# Fitting a helical minibinder to a cichlid CARD protein

The site on this target, a CARD domain-containing protein from Cichlidae, posed a problem of mixed chemistry. Its helices exposed greasy side chains right beside charged ones, so a binder had to cover the nonpolar surface while leaving each charge either solvated or paired. All structures and outcomes described here were predicted by a model, and none was measured in an experiment.

Target sequence: KCSFQMLKNVIQACKHFVDKHRVQLIQRVSNVAPILDDLLGSDVISQESYHSIMALPTSQDKMRTLYSHLNTERCNDIFYKILLENEKHLIDEFSAK

Starting 75-residue binder: SRELERNVRALINAAKALAGQEDPHDPLVRELNRLIRQLENARSASDKLFLMRRIIRVMEKIIPQAEAKERAANQ

Computed backbone of the complex, before any changes:
Amino acid sequence: KCSFQMLKNVIQACKHFVDKHRVQLIQRVSNVAPILDDLLGSDVISQESYHSIMALPTSQDKMRTLYSHLNTERCNDIFYKILLENEKHLIDEFSAK
Amino acid sequence: SRELERNVRALINAAKALAGQEDPHDPLVRELNRLIRQLENARSASDKLFLMRRIIRVMEKIIPQAEAKERAANQ
């Protein structure tokens, strides 16, 4: 009988980097605007989604809602690259652990 | 890739273990079993990744419910 912790560990190992670190990225990314600008420029999010996310009151709400628009592995790869450009220090920190 | 195939096998094994510990009539468990079958039959990497994401989402709904039931049963 598998422990729930072992099941959680397998889930984390199978996740894309941005999904694996979702909670910390939501909590730690405060300047969401340049990330949204780049996602719009890469056609990951629509103009409508861009404006609805920008209107949200906190960075946490913006990031949480942004995640609801990342539906494909391609979108996750693009998001990761944007994070490397805008939040390299966080990416380095999470990768070292 | 080899890493993808290792992760597919690991996730299938974990998902089967979870489903086997839970009520087979639970709609979430039935959905999990359906997705496991689809992943076992998937051919392309993109289909595998899509199905893995869905399996993970369902497991993340089941696990808290199962943990809560286990805590209640131990009281």
């Amino acid at each position: 009988k598998c422990s729930f912790q072992m099941l959680k560990n397998v889930i984390q190992a199978c996740k894309h980097f941005v999904d694996k670190h979702r909670v910390q990225l939501i909590q730690r990314v405060s300047n969401v605007a340049p990330i949204l600008d780049d996602l719009l420029g890469s056609d990951v999010i629509s103009q409508e989604s861009y404006h609805s996310i920008m209107a949200l009151p906190t960075s946490q709400d913006k990031m949480r809602t942004l995640y609801s628009h990342l539906n494909t592995e391609r979108c996750n790869d693009i998001f990761y690259k944007i994070l490397l450009e805008n939040e390299k220090h966080l990416i380095d920190e999470f990768s070292a652990k | 890739s080899r890493e993808l195939e290792r992760n597919v096998r690991a996730l299938i094994n974990a998902a089967k273990a979870l489903a086997g510990q839970e009520d087979p009539h639970d709609p979430l468990v039935r959905e999990l079993n359906r997705l496991i079958r689809q992943l076992e039959n998937a051919r392309s990497a993109s289909d595998k990744l899509f199905l893995m994401r869905r399996i993970i989402r369902v497991m993340e709904k089941i696990i808290p419910q199962a943990e809560a039931k286990e805590r209640a049963a131990n009281q």

At the start, the binder's first helix laid Asn7, Ala14 and Leu18 against target Cys14, Val10 and Leu7. Its third helix covered target Phe4, Ile11 and Cys14, while binder Glu60 and Glu67 formed salt bridges with target Lys15 and Lys8. Each trial mutated the incumbent, meaning the best binder so far.

## Trial 1: Arg53 to Ala, Arg57 to Lys

This pair was predicted to be helpful and became the incumbent. Arg53 had hydrogen-bonded to the backbone of target Leu70, whereas Ala53 rested against target Tyr80. Arg57 had lacked a steady partner, but Lys57 lay along target Glu73 and formed a salt bridge with Asp77.

The binder shifted, bringing its Glu3 and Leu4 onto target Phe17 and its Ser1 onto target Ser95, while giving up some contact with target Ile11 and Cys14. Trimming the long arginine may have let the helix settle differently, though neither mutation was tried alone.

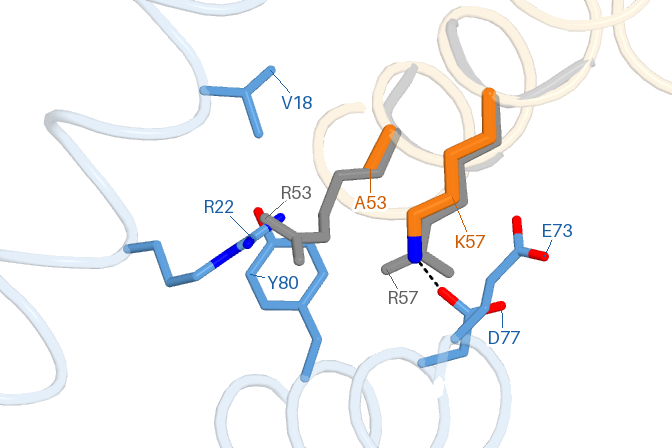
Arg53 to Ala and Arg57 to Lys near target Glu73, Asp77 and Tyr80, with the old binder overlaid on the new pose (old side chains gray, new ones orange, target residues blue). The close-ups each come from a single predicted structure, whose polar contacts are dashed; the discussion ignores those that don't recur across predictions.

## Trial 2: Ser46 to Arg, Ile56 to Leu

The variant was predicted to bind much more weakly. Arg46 leaned on target Ile91, which serine had only grazed, and Leu56 added target Ile11 to its existing partners, Cys14 and Lys15. However, binder Leu49 lost target Leu84 and binder Phe50 lost target Lys81. A bulky cation beside that nonpolar patch may have disturbed the neighboring packing.

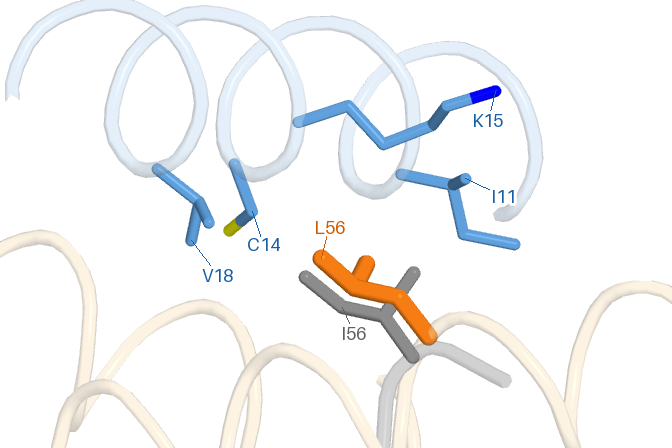
Ile56 to Leu among target Ile11, Cys14, Lys15 and Val18.

## Trial 3: Glu3 to Leu, Leu11 to Trp, Ala17 to Gly, Glu22 to Arg

By the model, these mutations made binding far less likely. No reliable pose emerged, leaving only the old contacts as a guide: binder Glu3, Leu11 and Ala17 had touched target Phe17, Cys14 and Cys2. Tryptophan might have been too large for the space over Cys14.

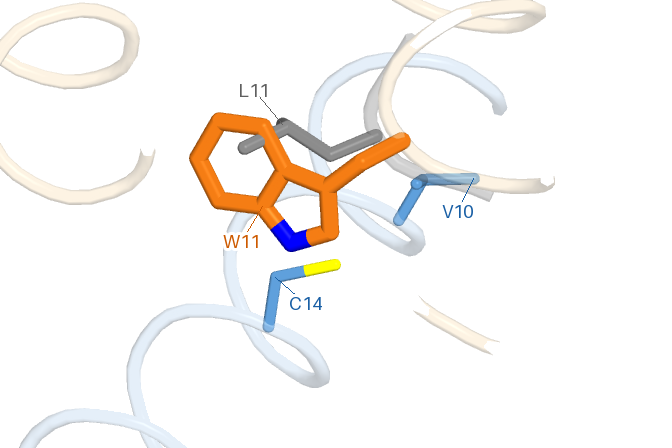
Leu11 to Trp, overlaid on the incumbent's pose, near target Val10 and Cys14.

## Trial 4: Glu3 to Met, Gln21 to Trp, Phe50 to Tyr, Glu67 to Phe

Together these were predicted to be very harmful. In a shifted pose, Trp21 spread over target Cys2, Ser3, Phe4 and Leu7 but lost glutamine's hydrogen bond to the Cys2 backbone. Met3 left target Phe17, and Tyr50 abandoned target Tyr80, Lys81 and Leu84. Phe67 still met target Phe4 but could not pair with Lys8. Extra aromatic surface at one end apparently failed to repay these losses.

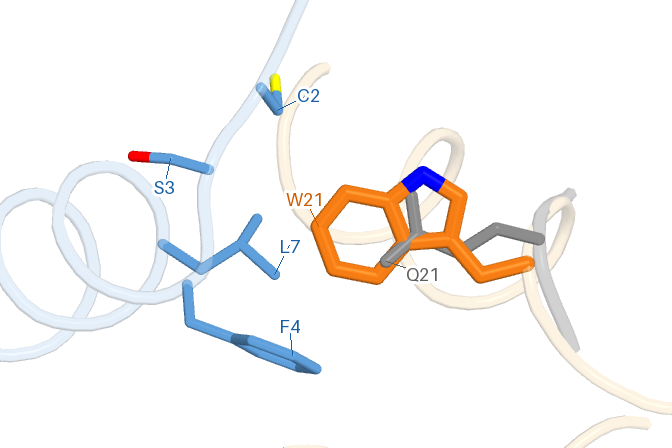
Gln21 to Trp beside target Cys2, Ser3, Phe4 and Leu7, with the old binder overlaid on the new pose.

## Trial 5: Asn7 to Pro, Phe50 to Ala, Glu60 to Asp, Glu67 to His

The model judged this variant much less likely to bind and could not place it with confidence. There were several suspects. Proline tends to break helices, alanine could hardly replace the ring lying against target Tyr80, and both glutamates that had paired with target Lys15 and Lys8 were altered.

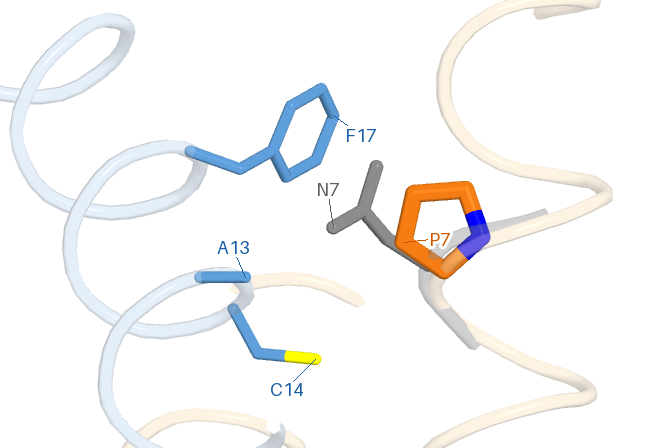
Asn7 to Pro, overlaid on the incumbent's pose, near target Ala13, Cys14 and Phe17.

## Trial 6: Glu3 to Ala, Lys61 to Arg

Weaker binding was predicted here. Ala3 lost glutamate's contact with target Phe17, and Arg61, though still positive, dropped the salt bridge to target Glu73. Binder Leu4 and Asn7 also left Phe17 while several starting contacts returned, suggesting a partial retreat to the original arrangement.

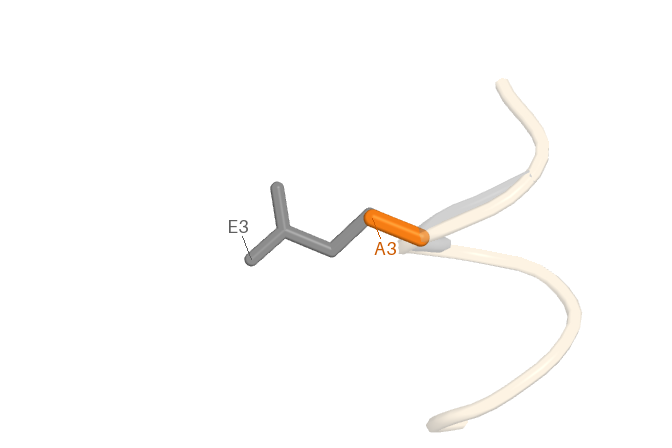
Glu3 to Ala, with the old binder overlaid on the new pose and no target residue close enough to draw.

## Trial 7: Ala17 to Gln, Leu18 to Gly

This design was predicted to bind more tightly, and both mutations were carried forward. Ala17 and Leu18 had sat against target Cys2 and Leu7, whereas their replacements only brushed Leu7. Binder Ile63 moved from target Phe4 to Leu7, binder Glu70 picked up Phe4, and binder Gln21 lost its hydrogen bond to Cys2. Removing the leucine perhaps made room for the third helix, but the contacts did not clearly explain the gain.

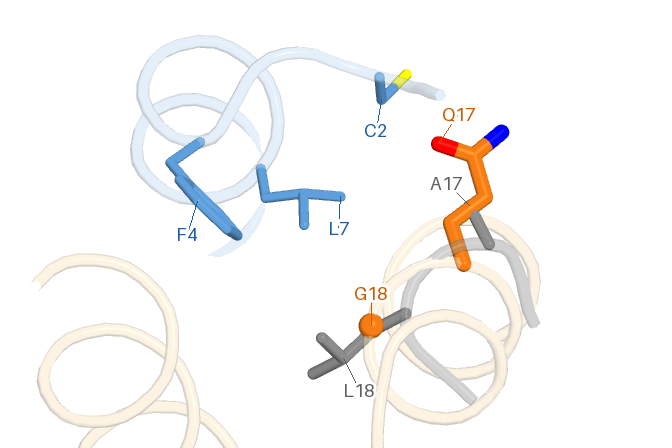
Ala17 to Gln and Leu18 to Gly near target Cys2, Phe4 and Leu7.

## Trial 8: Asn7 to Asp, Ala53 to Val

These mutations were predicted to be severely harmful, and no trustworthy pose remained. Asn7 had lain against target Phe17 and Ala53 against target Tyr80. Aspartate may have paid a price for shedding water beside a ring, or the branched valine may have crowded a close approach.

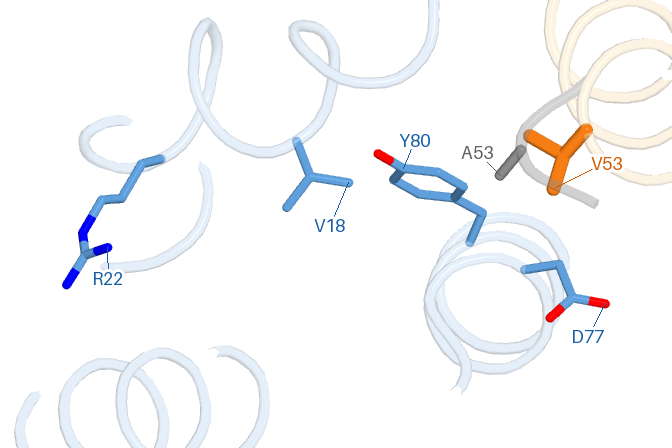
Ala53 to Val among target Val18, Arg22, Asp77 and Tyr80.

## Trial 9: Ser1 to Leu, Glu70 to His

Binding became less likely, by the model. Leu1 exchanged serine's contact with target Ser95 for a glancing one with Lys97, while His70 stayed on target Phe4. A leucine at the chain's tip probably found little to bury itself against, although the histidine could also have contributed.

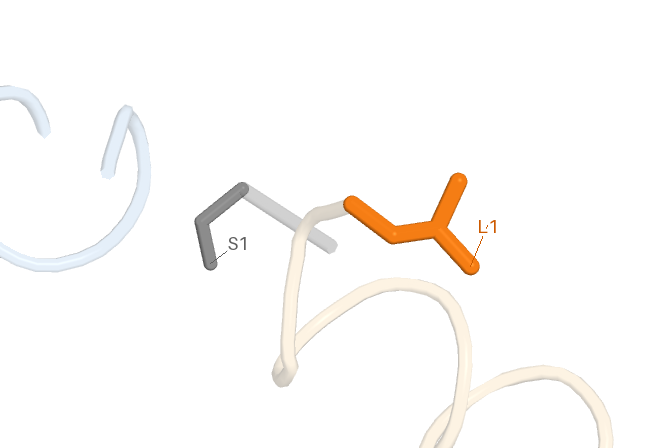
Ser1 to Leu, with the old binder overlaid on the new pose and no target residue within drawing range.

## Trial 10: Ala10 to Tyr, Gly18 to Asp

The pair was predicted to do great harm, and its placement was uncertain. Ala10 and Gly18 had only skimmed target Val10 and Leu7. Light contact need not mean spare room, so tyrosine may not have fitted, and aspartate would have brought a charge toward a leucine.

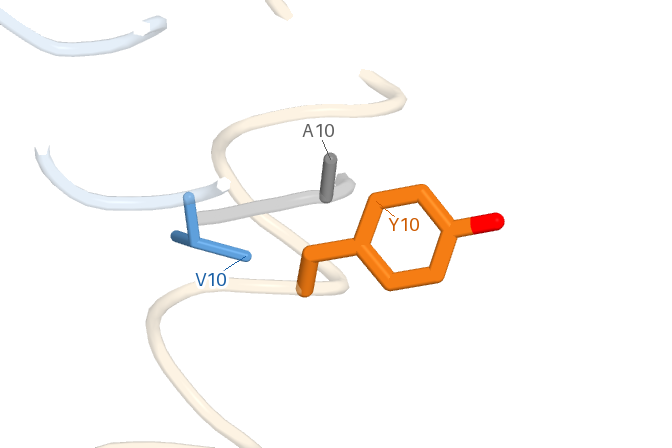
Ala10 to Tyr beside target Val10.

## Trial 11: Ser46 to Trp, Ala66 to Trp

Predicted binding was much weaker with the two tryptophans. Trp46 reached target Leu25, Tyr80, Leu83 and Ile91, well beyond serine's light touch, and Trp66 kept alanine's partner, target Phe4. Meanwhile binder Leu49 and Phe50 both lost target Leu84. As in trial 2, a large residue at position 46 seemed to gain contacts at its neighbors' expense.

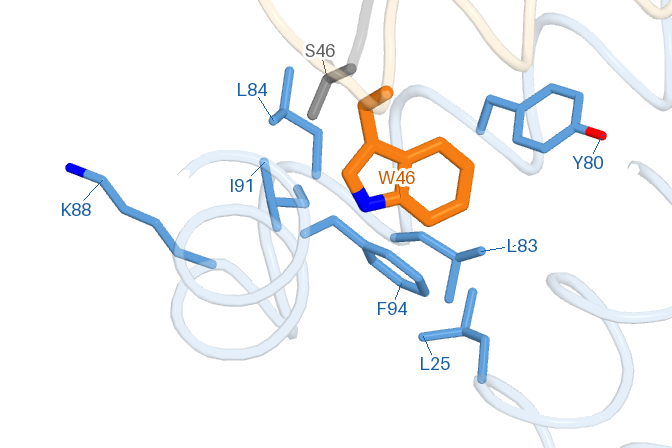
Ser46 to Trp near target Leu25, Tyr80, Leu83, Leu84 and Ile91.

## Trial 12: Glu3 to Met, Glu70 to Asp

This combination was predicted to be harmless but no real help, so the incumbent stayed. Met3 lost a salt bridge to target Lys20 and most of the contact with Phe17, while Asp70 remained on target Phe4. That salt bridge therefore looked dispensable in this design.

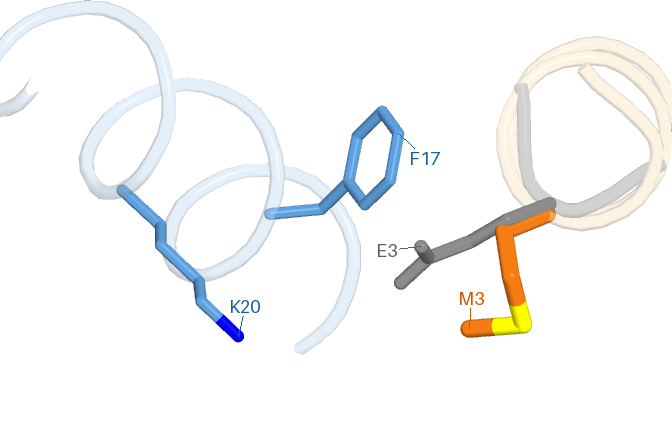
Glu3 to Met beside target Phe17 and Lys20.

## Trial 13: Glu3 to Thr, Ser46 to Gly, Arg54 to Tyr, Glu60 to Gln

The resulting binder was far less likely to bind, by the model, and had no dependable pose. Binder Glu3, Arg54 and Glu60 had paired with target Lys20, Asp77 and Lys15. Neutralizing them all at once may have cost too much charge complementarity.

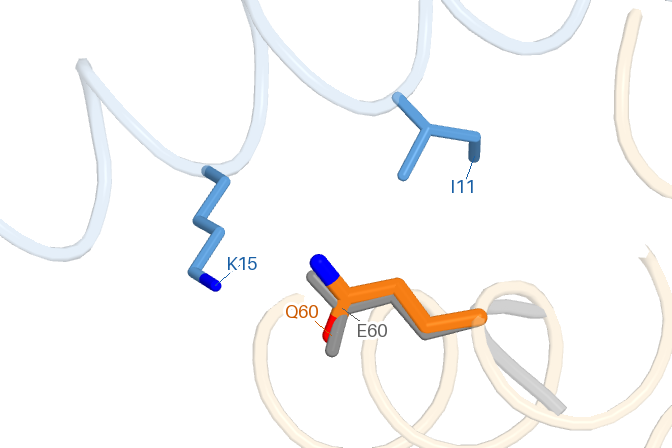
Glu60 to Gln, overlaid on the incumbent's pose, near target Ile11 and Lys15.

## Trial 14: Gln21 to Met, Arg54 to His, Lys57 to His, Glu67 to Tyr

Much weaker binding was predicted for this set. Met21 gained packing against target Phe4 and Leu7, but neither histidine, shorter and mostly neutral, kept its predecessor's salt bridge to target Asp77. Tyr67 held target Phe4 without pairing with Lys8, and binder Leu49 lost target Leu84 and Ile91. The lost ion pairs and packing plausibly outweighed methionine's gain.

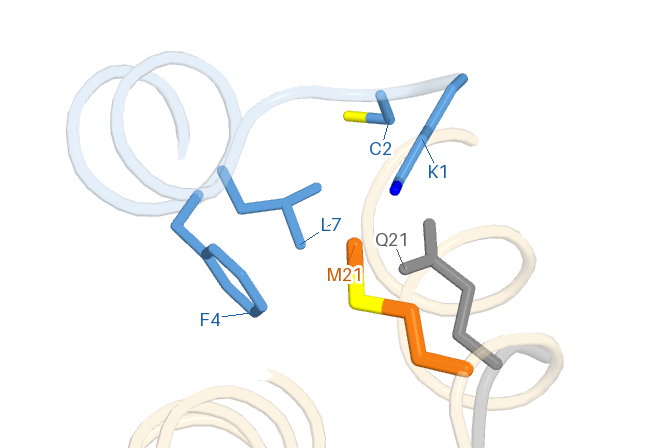
Gln21 to Met near target Lys1, Cys2, Phe4 and Leu7.

## Trial 15: Gly20 to Ala, His25 to Gly, Ser46 to Gly, Arg54 to Gln

The model predicted tighter binding, and all four mutations joined the incumbent. Gly46 grazed target Leu84 and Ile91 much as serine had. Gln54 gave up the salt bridge to target Asp77, but binder Lys57 now paired with both target Glu73 and Asp77, and binder Phe50 regained target Tyr80.

Positions 20 and 25 made no lasting target contact before or after. Any benefit there may have come through the fold, since alanine suits helices and glycine suits many loops.

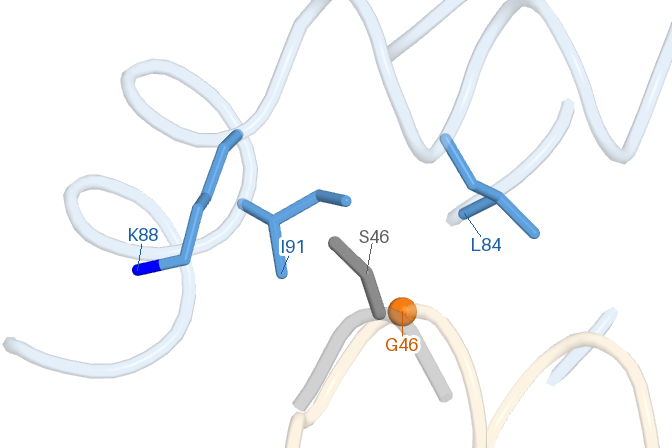
Ser46 to Gly beside target Leu84, Lys88 and Ile91.

## Trial 16: Leu4 to Met, Ala10 to Ile, Leu49 to Met, Phe50 to Tyr

These mutations were strongly harmful in the prediction. Met4 stayed on target Phe17, and Ile10 made only faint contact. Met49 spread toward target Val18, His21 and Tyr80 but left Leu84, while Tyr50 retained only target Lys81. Binder Ala53 also lost Tyr80. Uncovering Leu84 may again have mattered more than the added contacts.

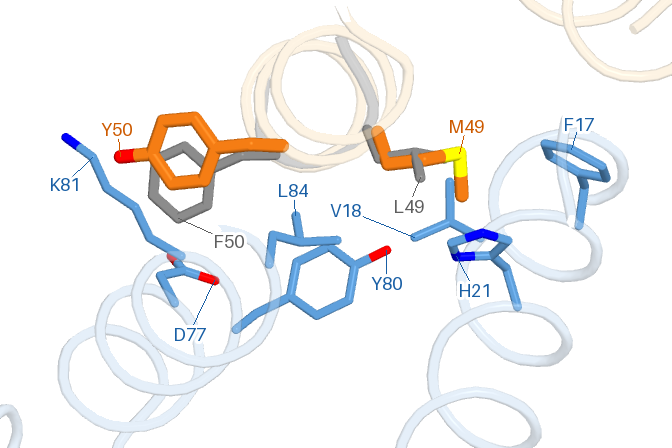
Leu49 to Met and Phe50 to Tyr near target Phe17, Val18, His21, Tyr80, Lys81 and Leu84.

## Trial 17: Asn7 to Tyr, Leu49 to Trp

By the model, this pair left binding far less likely, with no credible pose. Both original residues had touched target Phe17, and Leu49 had also reached target Leu84. Two large rings probably overfilled that space.

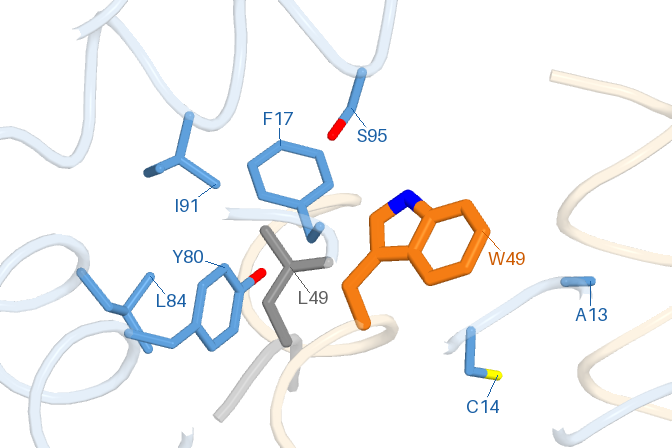
Leu49 to Trp near target Phe17, Tyr80, Leu84 and Ile91.

## Trial 18: Gln21 to Asn, Glu67 to Ser

Shortening these side chains was predicted to be very harmful, and the complex could not be modelled reliably. Gln21 had scarcely met the target, whereas Glu67 had lain against target Phe4 and paired with Lys8. Serine lacks both the reach and the charge, which made it the likelier cause.

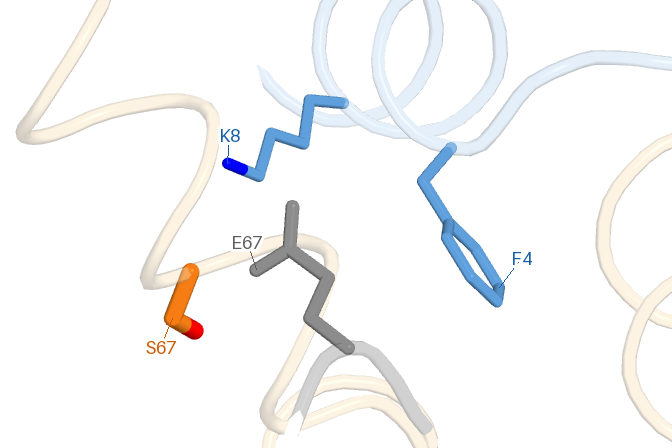
Glu67 to Ser, overlaid on the incumbent's pose, beside target Phe4 and Lys8.

## Trial 19: Ala45 to Arg, Lys57 to Arg, Glu60 to Leu, Glu70 to Phe

The model found this design much less likely to bind and settled on no convincing pose. Leu60 could not replace the salt bridge to target Lys15, and Arg57 may have fitted between target Glu73 and Asp77 less well than lysine. Added bulk near target Ile91 and Phe4 could also have contributed.

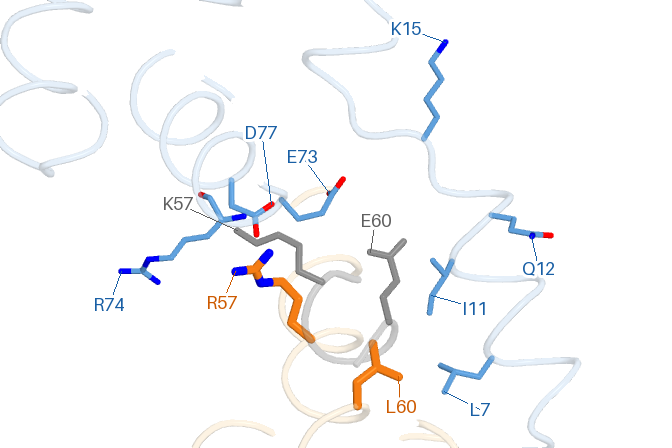
Lys57 to Arg and Glu60 to Leu near target Ile11, Lys15, Glu73 and Asp77.

## The final design

The best design combined the mutations of trials 1, 7 and 15 and was predicted to bind far more tightly than the start.

Final sequence: SRELERNVRALINAAKQGAAQEDPGDPLVRELNRLIRQLENARSAGDKLFLMAQIIKVMEKIIPQAEAKERAANQ

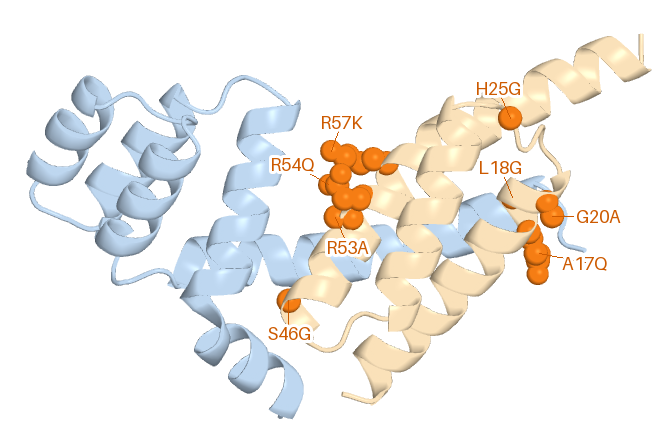
The whole final complex, with the target pale blue, the binder pale orange and side chains that differ from the start as orange spheres.

## What this target wants from a binder

No mutation was tried alone, so these preferences are inferences. The predictions favored a nonpolar face on the binder's third helix, with Leu49 and Phe50 covering target Leu84, a small Ala53 against target Tyr80, and Met52, Ile56, Met59 and Ile63 following target Val18, Cys14, Ile11 and Leu7. On the first helix, they favored Leu4 and a compact, neutral Asn7 against target Phe17, with Leu11 over target Cys14.

Around that face, they favored long, charged side chains: binder Lys57 for target Glu73 and Asp77, Glu60 for target Lys15, and Glu67 for target Lys8. Every variant that changed one of these fared far worse, whereas the salt bridges from binder positions 3 and 54 could be spared.

The predictions favored keeping binder positions 10, 18, 46 and 53 small. They also favored avoiding new large aromatic residues at the interface, and any added contact that came at the cost of packing on target Leu84.